The target is a TetR family regulatory protein from Allokutzneria: MPRQTQEQLTAEIVAIAGRLFGAQGYGATSVQQIADAMGYSKAAVLYHFPSKDTLLAAVLDEAASIINTIVDDAAARAGDDARRHAVQRYVDLALTRSELGSLLDISGRHAEVRALAEAGMRLRELLRADDSPEAGVRVDMALWGVMFTARVTAADHDTTRAAMVRAAMDLLKIKG

The starting design is a 67-residue minibinder: SSFYFLGFYTSEEIKELLKQLEEVMRESGNPELYREFRRIKRAYESGRIDAQELHRALYELVMALDN

Co-folded model of the target and the binder:
Amino acid sequence: MPRQTQEQLTAEIVAIAGRLFGAQGYGATSVQQIADAMGYSKAAVLYHFPSKDTLLAAVLDEAASIINTIVDDAAARAGDDARRHAVQRYVDLALTRSELGSLLDISGRHAEVRALAEAGMRLRELLRADDSPEAGVRVDMALWGVMFTARVTAADHDTTRAAMVRAAMDLLKIKG
Amino acid sequence: SSFYFLGFYTSEEIKELLKQLEEVMRESGNPELYREFRRIKRAYESGRIDAQELHRALYELVMALDN
């Protein structure tokens, strides 16, 4: 296979794995299930990711990369504009990748867990209004509310998006 | 745990959030808001309300701090 085709296949495997890990949990997901969802053999998936653990690492790296990109892009902005932009991007992430929020049964031993934690801390520090305990709680509630709403709301996507952004911005005390 | 940065909270993460919010409410100087927080917390801990209902109730409570 050409290199570009292999990269596309690898990305598809990671996307499917992330969806299944998020939908049913890491422990309940097998490499066979991932292969079946793609129409591939188990051997074909294992060629790219020799174990379920290697595949989880790739999923976690993708999640960390997305969060870091949100934070990095916001760094080109100032004050509340940066925070507003990050909220909008996080809401978009929640609506398109809600399964990422369901990686709750994964132990903290994985190196990529630390990378994701660091990315998340960068996002939290960007979003908080100040260093007070209250500002921290408001960030937690905003992130929780966005991801939870994205997974359970069946309303019109654009209406849901606007409402999610407004609620998060209100919690975070972001003007606009 | 680090995974909870993506906005999903286990019961342990919810406990930590409630602990932090209790301190915020205690220091607010508003005994009525503190009593309401305690009522909401007890309802969640007893299973009378779920996590979605908890978040909605806490959201309204936190908005009350802003007036």

All structures and binding outcomes here are computed predictions, not measurements.

## Design 1

Due to F to R at position 3, L to A at 17, A to M at 51 and M to D at 63, the predicted interaction is severely undermined. In the starting design, our first template, L17 rests against target D140 and W144, and M63 against target D170 and L171. Shrinking the first and putting a negative charge on the second, beside an aspartate, could both hurt. However, the variant cannot be placed reliably, and no single mutation can be blamed. The template stays.

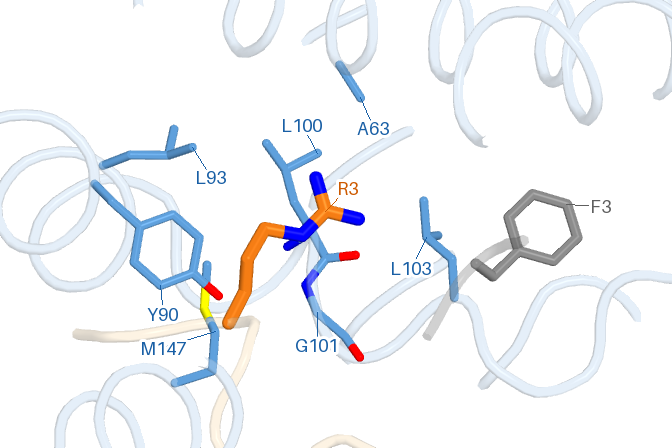
F to R at position 3, laid onto the template's pose near target Y90, L100 and M147, with the old side chain gray, the new one orange and target residues blue. These views use one predicted model apiece and draw its polar contacts as dashes; the text goes by what most predictions agree on, which may be fewer bonds.

## Design 2

Grafting V to I at position 62 onto the template improves its predicted grip. Both side chains reach from the binder's third helix to target R138, M141 and L171, and isoleucine's extra carbon probably fills the space better. Binder L58 also gains contact with target M141, and binder H55 a hydrogen bond to the backbone of target G145. This becomes the template.

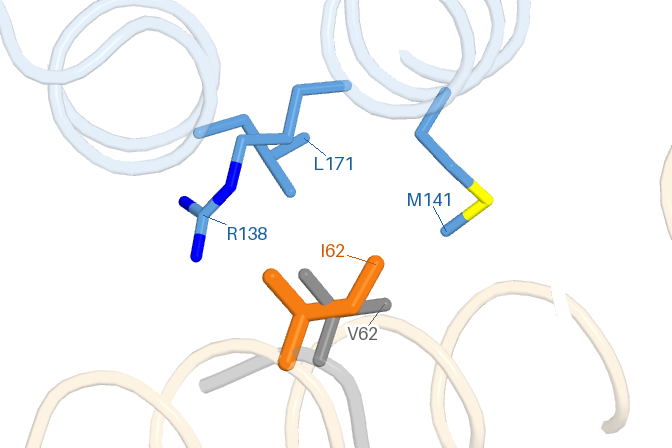
V to I at position 62, with target R138, M141 and L171.

## Design 3

Following Y to L at position 4, the target is predicted to be bound about as well as by the template. The tyrosine, in the binder's N-terminal loop, lies against target R124, while leucine only grazes R124, D140 and L143. The ring seems dispensable, but the mutation is not kept.

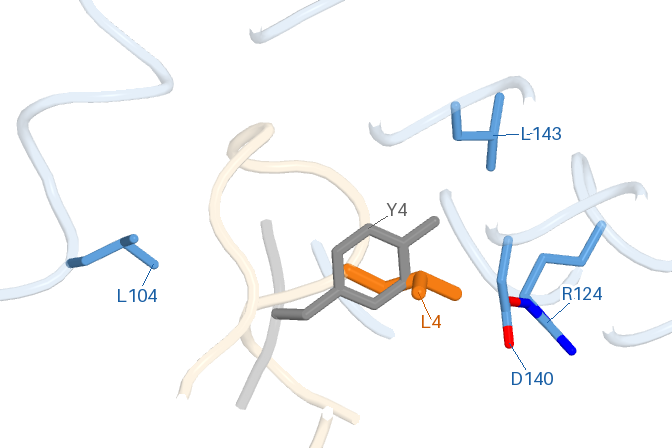
Y to L at position 4, with target R124, D140 and L143.

## Design 4

Once F to E at position 5 is introduced, binding is expected to stay roughly level with the template. Phenylalanine touches target A63, L104 and L116. Glutamate instead meets target M121 and R124, with a backbone hydrogen bond to the latter. The loop apparently trades one set of contacts for another. The template is unchanged.

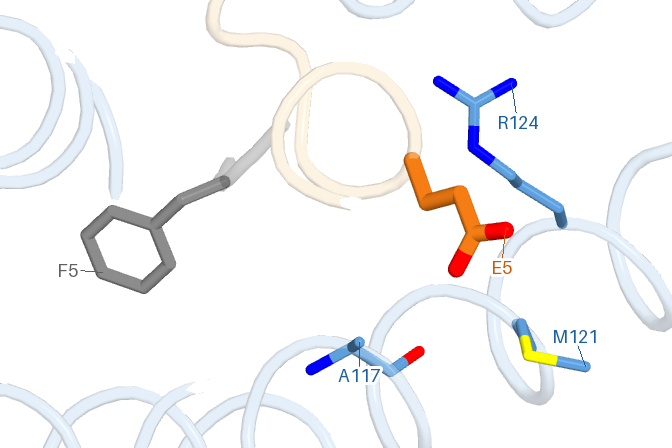
F to E at position 5, with the old binder laid onto the new pose beside target A117, M121 and R124.

## Design 5

With A to D at position 51, the predicted interaction is essentially undisturbed. This third-helix alanine sits against target F148, whereas aspartate just brushes target W144. A position at the interface's edge may leave the charge exposed to water. Alanine is retained.

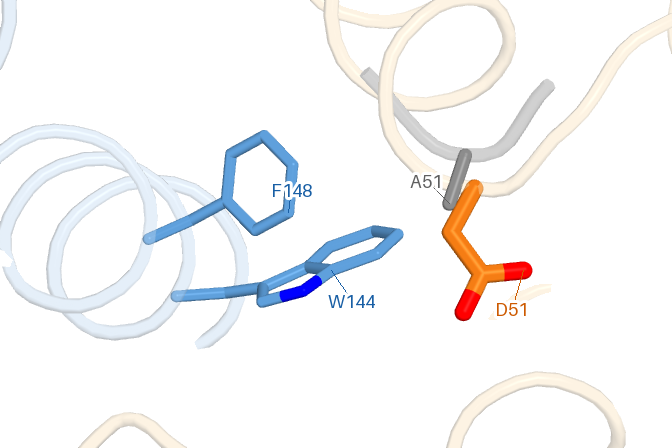
A to D at position 51, with target W144 and F148.

## Design 6

Grafting F to Q at position 5, F to Y at 8, L to E at 58 and I to R at 62 onto the template greatly loosens its predicted grip. No dependable pose emerges. Binder L58 and I62 both cover target M141 in the template, so charges on this nonpolar patch are a plausible cause, though the loop mutations may contribute. None is kept.

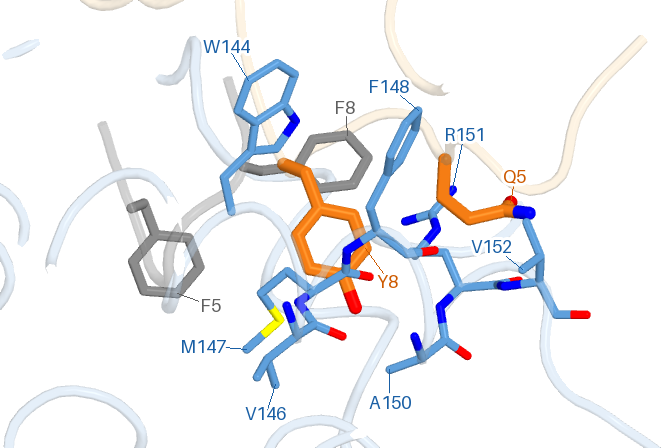
F to Y at position 8 and F to Q at 5, laid onto the template's pose near target M147, F148 and R151.

## Design 7

Following F to L at position 5, predicted binding is about the same as the template's. Leucine keeps the contact with target L116 and exchanges target A63 and L104 for A117. Since glutamate is also tolerated, this position appears undemanding. The template stays.

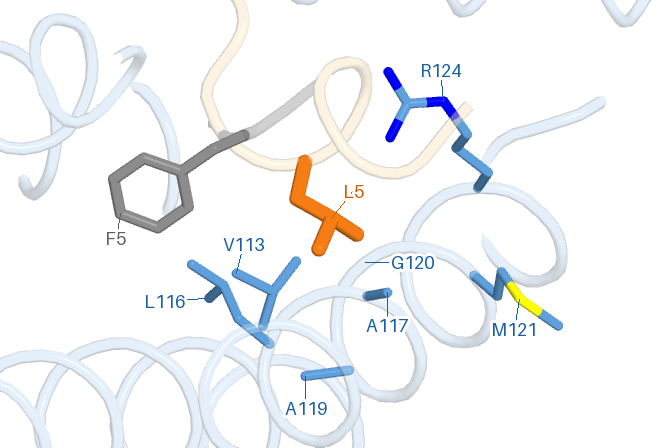
F to L at position 5, with target L116 and A117.

## Design 8

Once Q to F at position 52 is introduced, binding is expected to increase relative to the template. Glutamine in the third helix already meets target F148, and phenylalanine reaches target V152 as well. An aromatic ring probably suits these nonpolar neighbors better than an amide does. Binder Y4 also gains a backbone hydrogen bond to target R124. The template now carries F52 and I62.

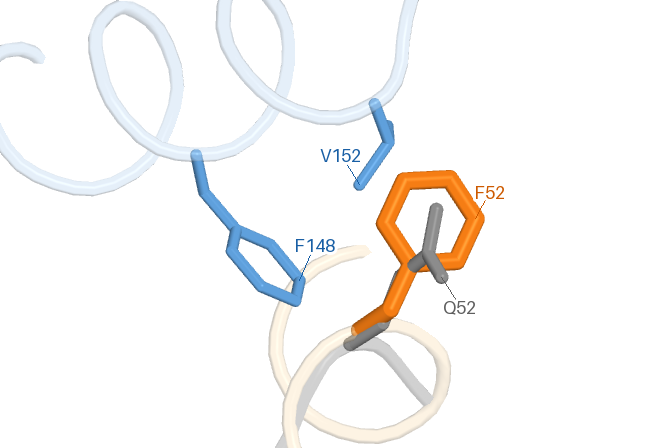
Q to F at position 52, with target F148 and V152.

## Design 9

Due to L to F at position 6, the predicted interaction is undermined. This loop leucine nestles against target I67, L104 and L116, with a backbone hydrogen bond to target Y90. Phenylalanine touches only target L100 and L116 and loses that bond, while binder F5 and F8 also shed contacts. In this template, the larger ring seems to unseat the loop. Leucine stays.

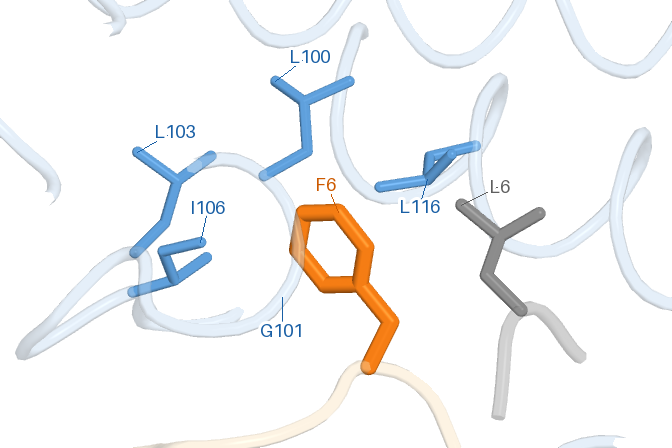
L to F at position 6, with the old binder laid onto the new pose beside target L100 and L116.

## Design 10

Grafting G to M at position 7, Y to H at 59, I to E at 62 and L to Y at 65 onto the template sharply loosens its predicted grip. In the template, G7 lies close to target W144 and M147, Y59 contacts target A167, D170 and L171, and I62 covers target M141 and L171. Crowding at 7 or charge at 62 could be responsible, but there is no trustworthy pose to check. The design is dropped.

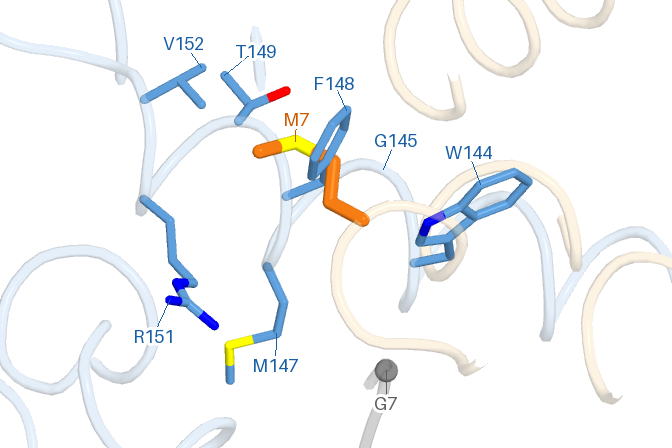
G to M at position 7, laid onto the template's pose near target W144, M147 and F148.

## Design 11

Following F to N at position 8, I to F at 14, Q to V at 20 and L to F at 21, the target is predicted to be bound far worse than by the template. The loop loses a ring that contacts target G101, L104 and M147, and the first helix gains bulk where I14 meets target W144 and L21 meets target V137. Either might spoil the fit, though the new binding geometry is uncertain. The template stands.

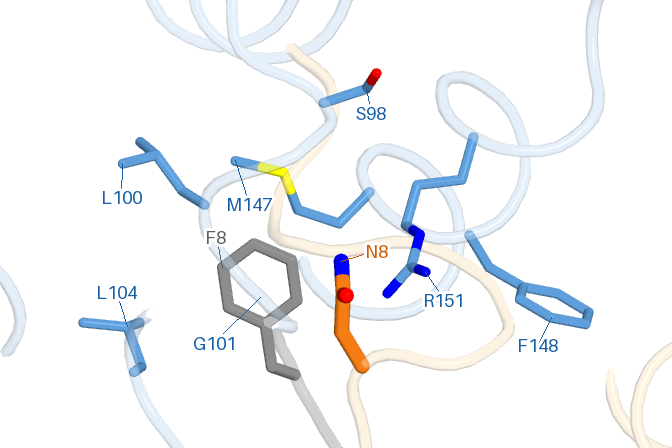
F to N at position 8, laid onto the template's pose near target G101, L104 and M147.

## Design 12

Once Q to N at position 20 is introduced, binding is expected to fall far below the template's. This first-helix glutamine only skims target V137 and D140, and the shorter asparagine skims V137 alone. Binder Y4 loses its backbone hydrogen bond to target R124, but the contacts do not explain so large a drop. Glutamine stays.

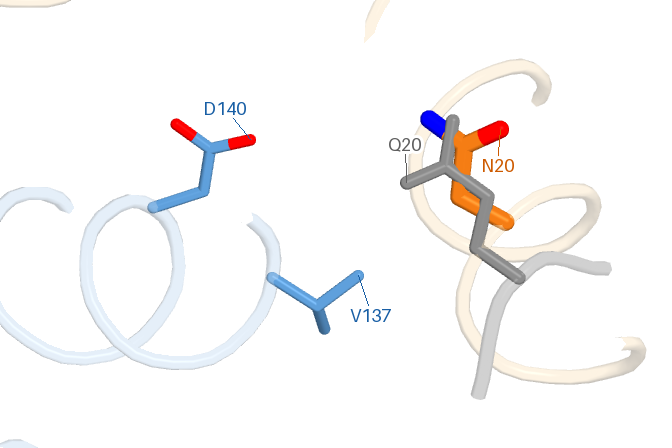
Q to N at position 20, with target V137 and D140.

## Design 13

Due to M to W at position 63, the predicted interaction is strongly undermined. Methionine in the third helix lies against target D170 and L171, while tryptophan finds no lasting contact. A slim, flexible chain probably fits where a rigid double ring cannot. The mutation is discarded.

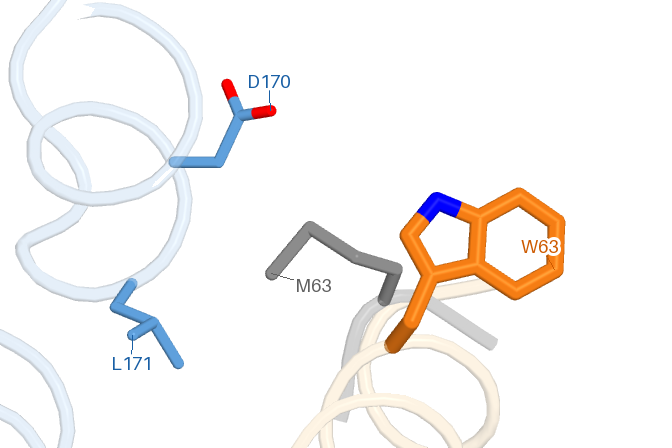
M to W at position 63, with target D170 and L171.

## Design 14

Grafting L to E at position 58 onto the template greatly loosens its predicted grip. Both residues touch target M141, so the likely cost is chemical: a carboxylate gives up water to sit against a nonpolar side chain. This mutation alone could account for the result of design 6. Leucine is retained.

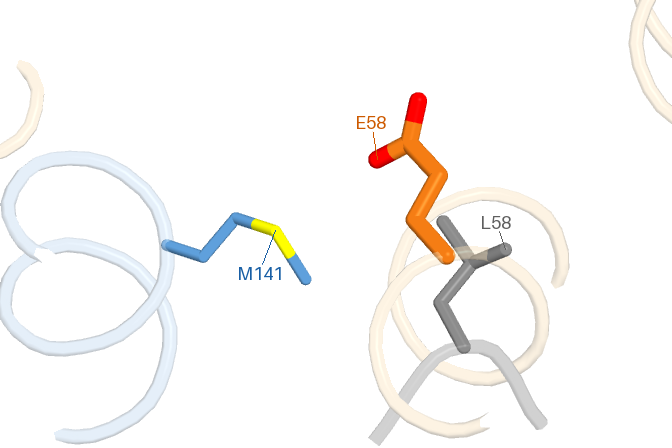
L to E at position 58, with target M141.

## Design 15

Following Y to I at position 4, L to F at 6, E to R at 27 and L to M at 65, the target is predicted to be bound better than by the template. Binder F6 now keeps the backbone hydrogen bond to target Y90 and sits among target A63, I67, L93, L100, L116 and M147, a broader patch than leucine reaches. Binder I4 still touches target R124, while positions 27 and 65 make little or no contact before or after.

Because F6 alone lowers predicted binding in design 9, its companions, perhaps the nearby I4, may help the ring settle. No single mutation can take the credit, and all four are kept.

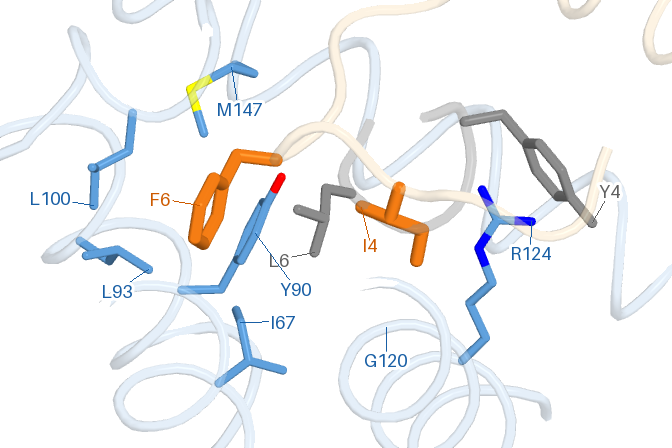
L to F at position 6 and Y to I at 4, with target I67, Y90, L93, L100, R124 and M147.

## What the predictions favor

Design 15 is the best overall, with far better predicted binding than the start, and carries I4, F6, R27, F52, I62 and M65: SSFIFFGFYTSEEIKELLKQLEEVMRRSGNPELYREFRRIKRAYESGRIDAFELHRALYELIMAMDN

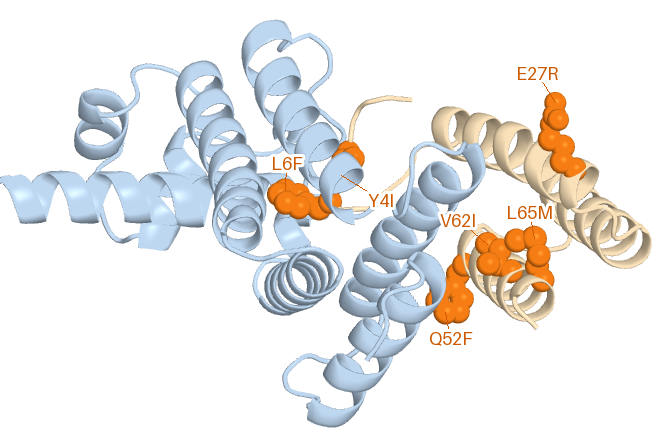
The whole final complex, with the target pale blue, the binder pale orange and side chains that differ from the start as orange spheres.

The predictions favor a largely nonpolar binding face. On the binder's third helix, that means an aromatic ring at 52 against target F148, and leucine at 58, isoleucine at 62 and flexible methionine at 63 across target M141 and L171. Binder I14, L17 and L54 surround target W144. Polar contacts complete the modelled interface, though these residues are never varied: binder Y9 hydrogen-bonds to target R124 and D140, binder H55 to the target's backbone, and binder D66 pairs with target R138 and K173.

In the binder's loop, the predictions favor a hydrophobic residue at 6 that preserves the backbone bond to target Y90, with F8 lying against target L104. Phenylalanine at 6 is favored only alongside other mutations. Binder positions 4, 5 and 51 tolerate the substitutions tried. The mutations to avoid are a negative charge at 58, tryptophan at 63 and asparagine at 20, and probably any charge at 62, although that is tested only in combination.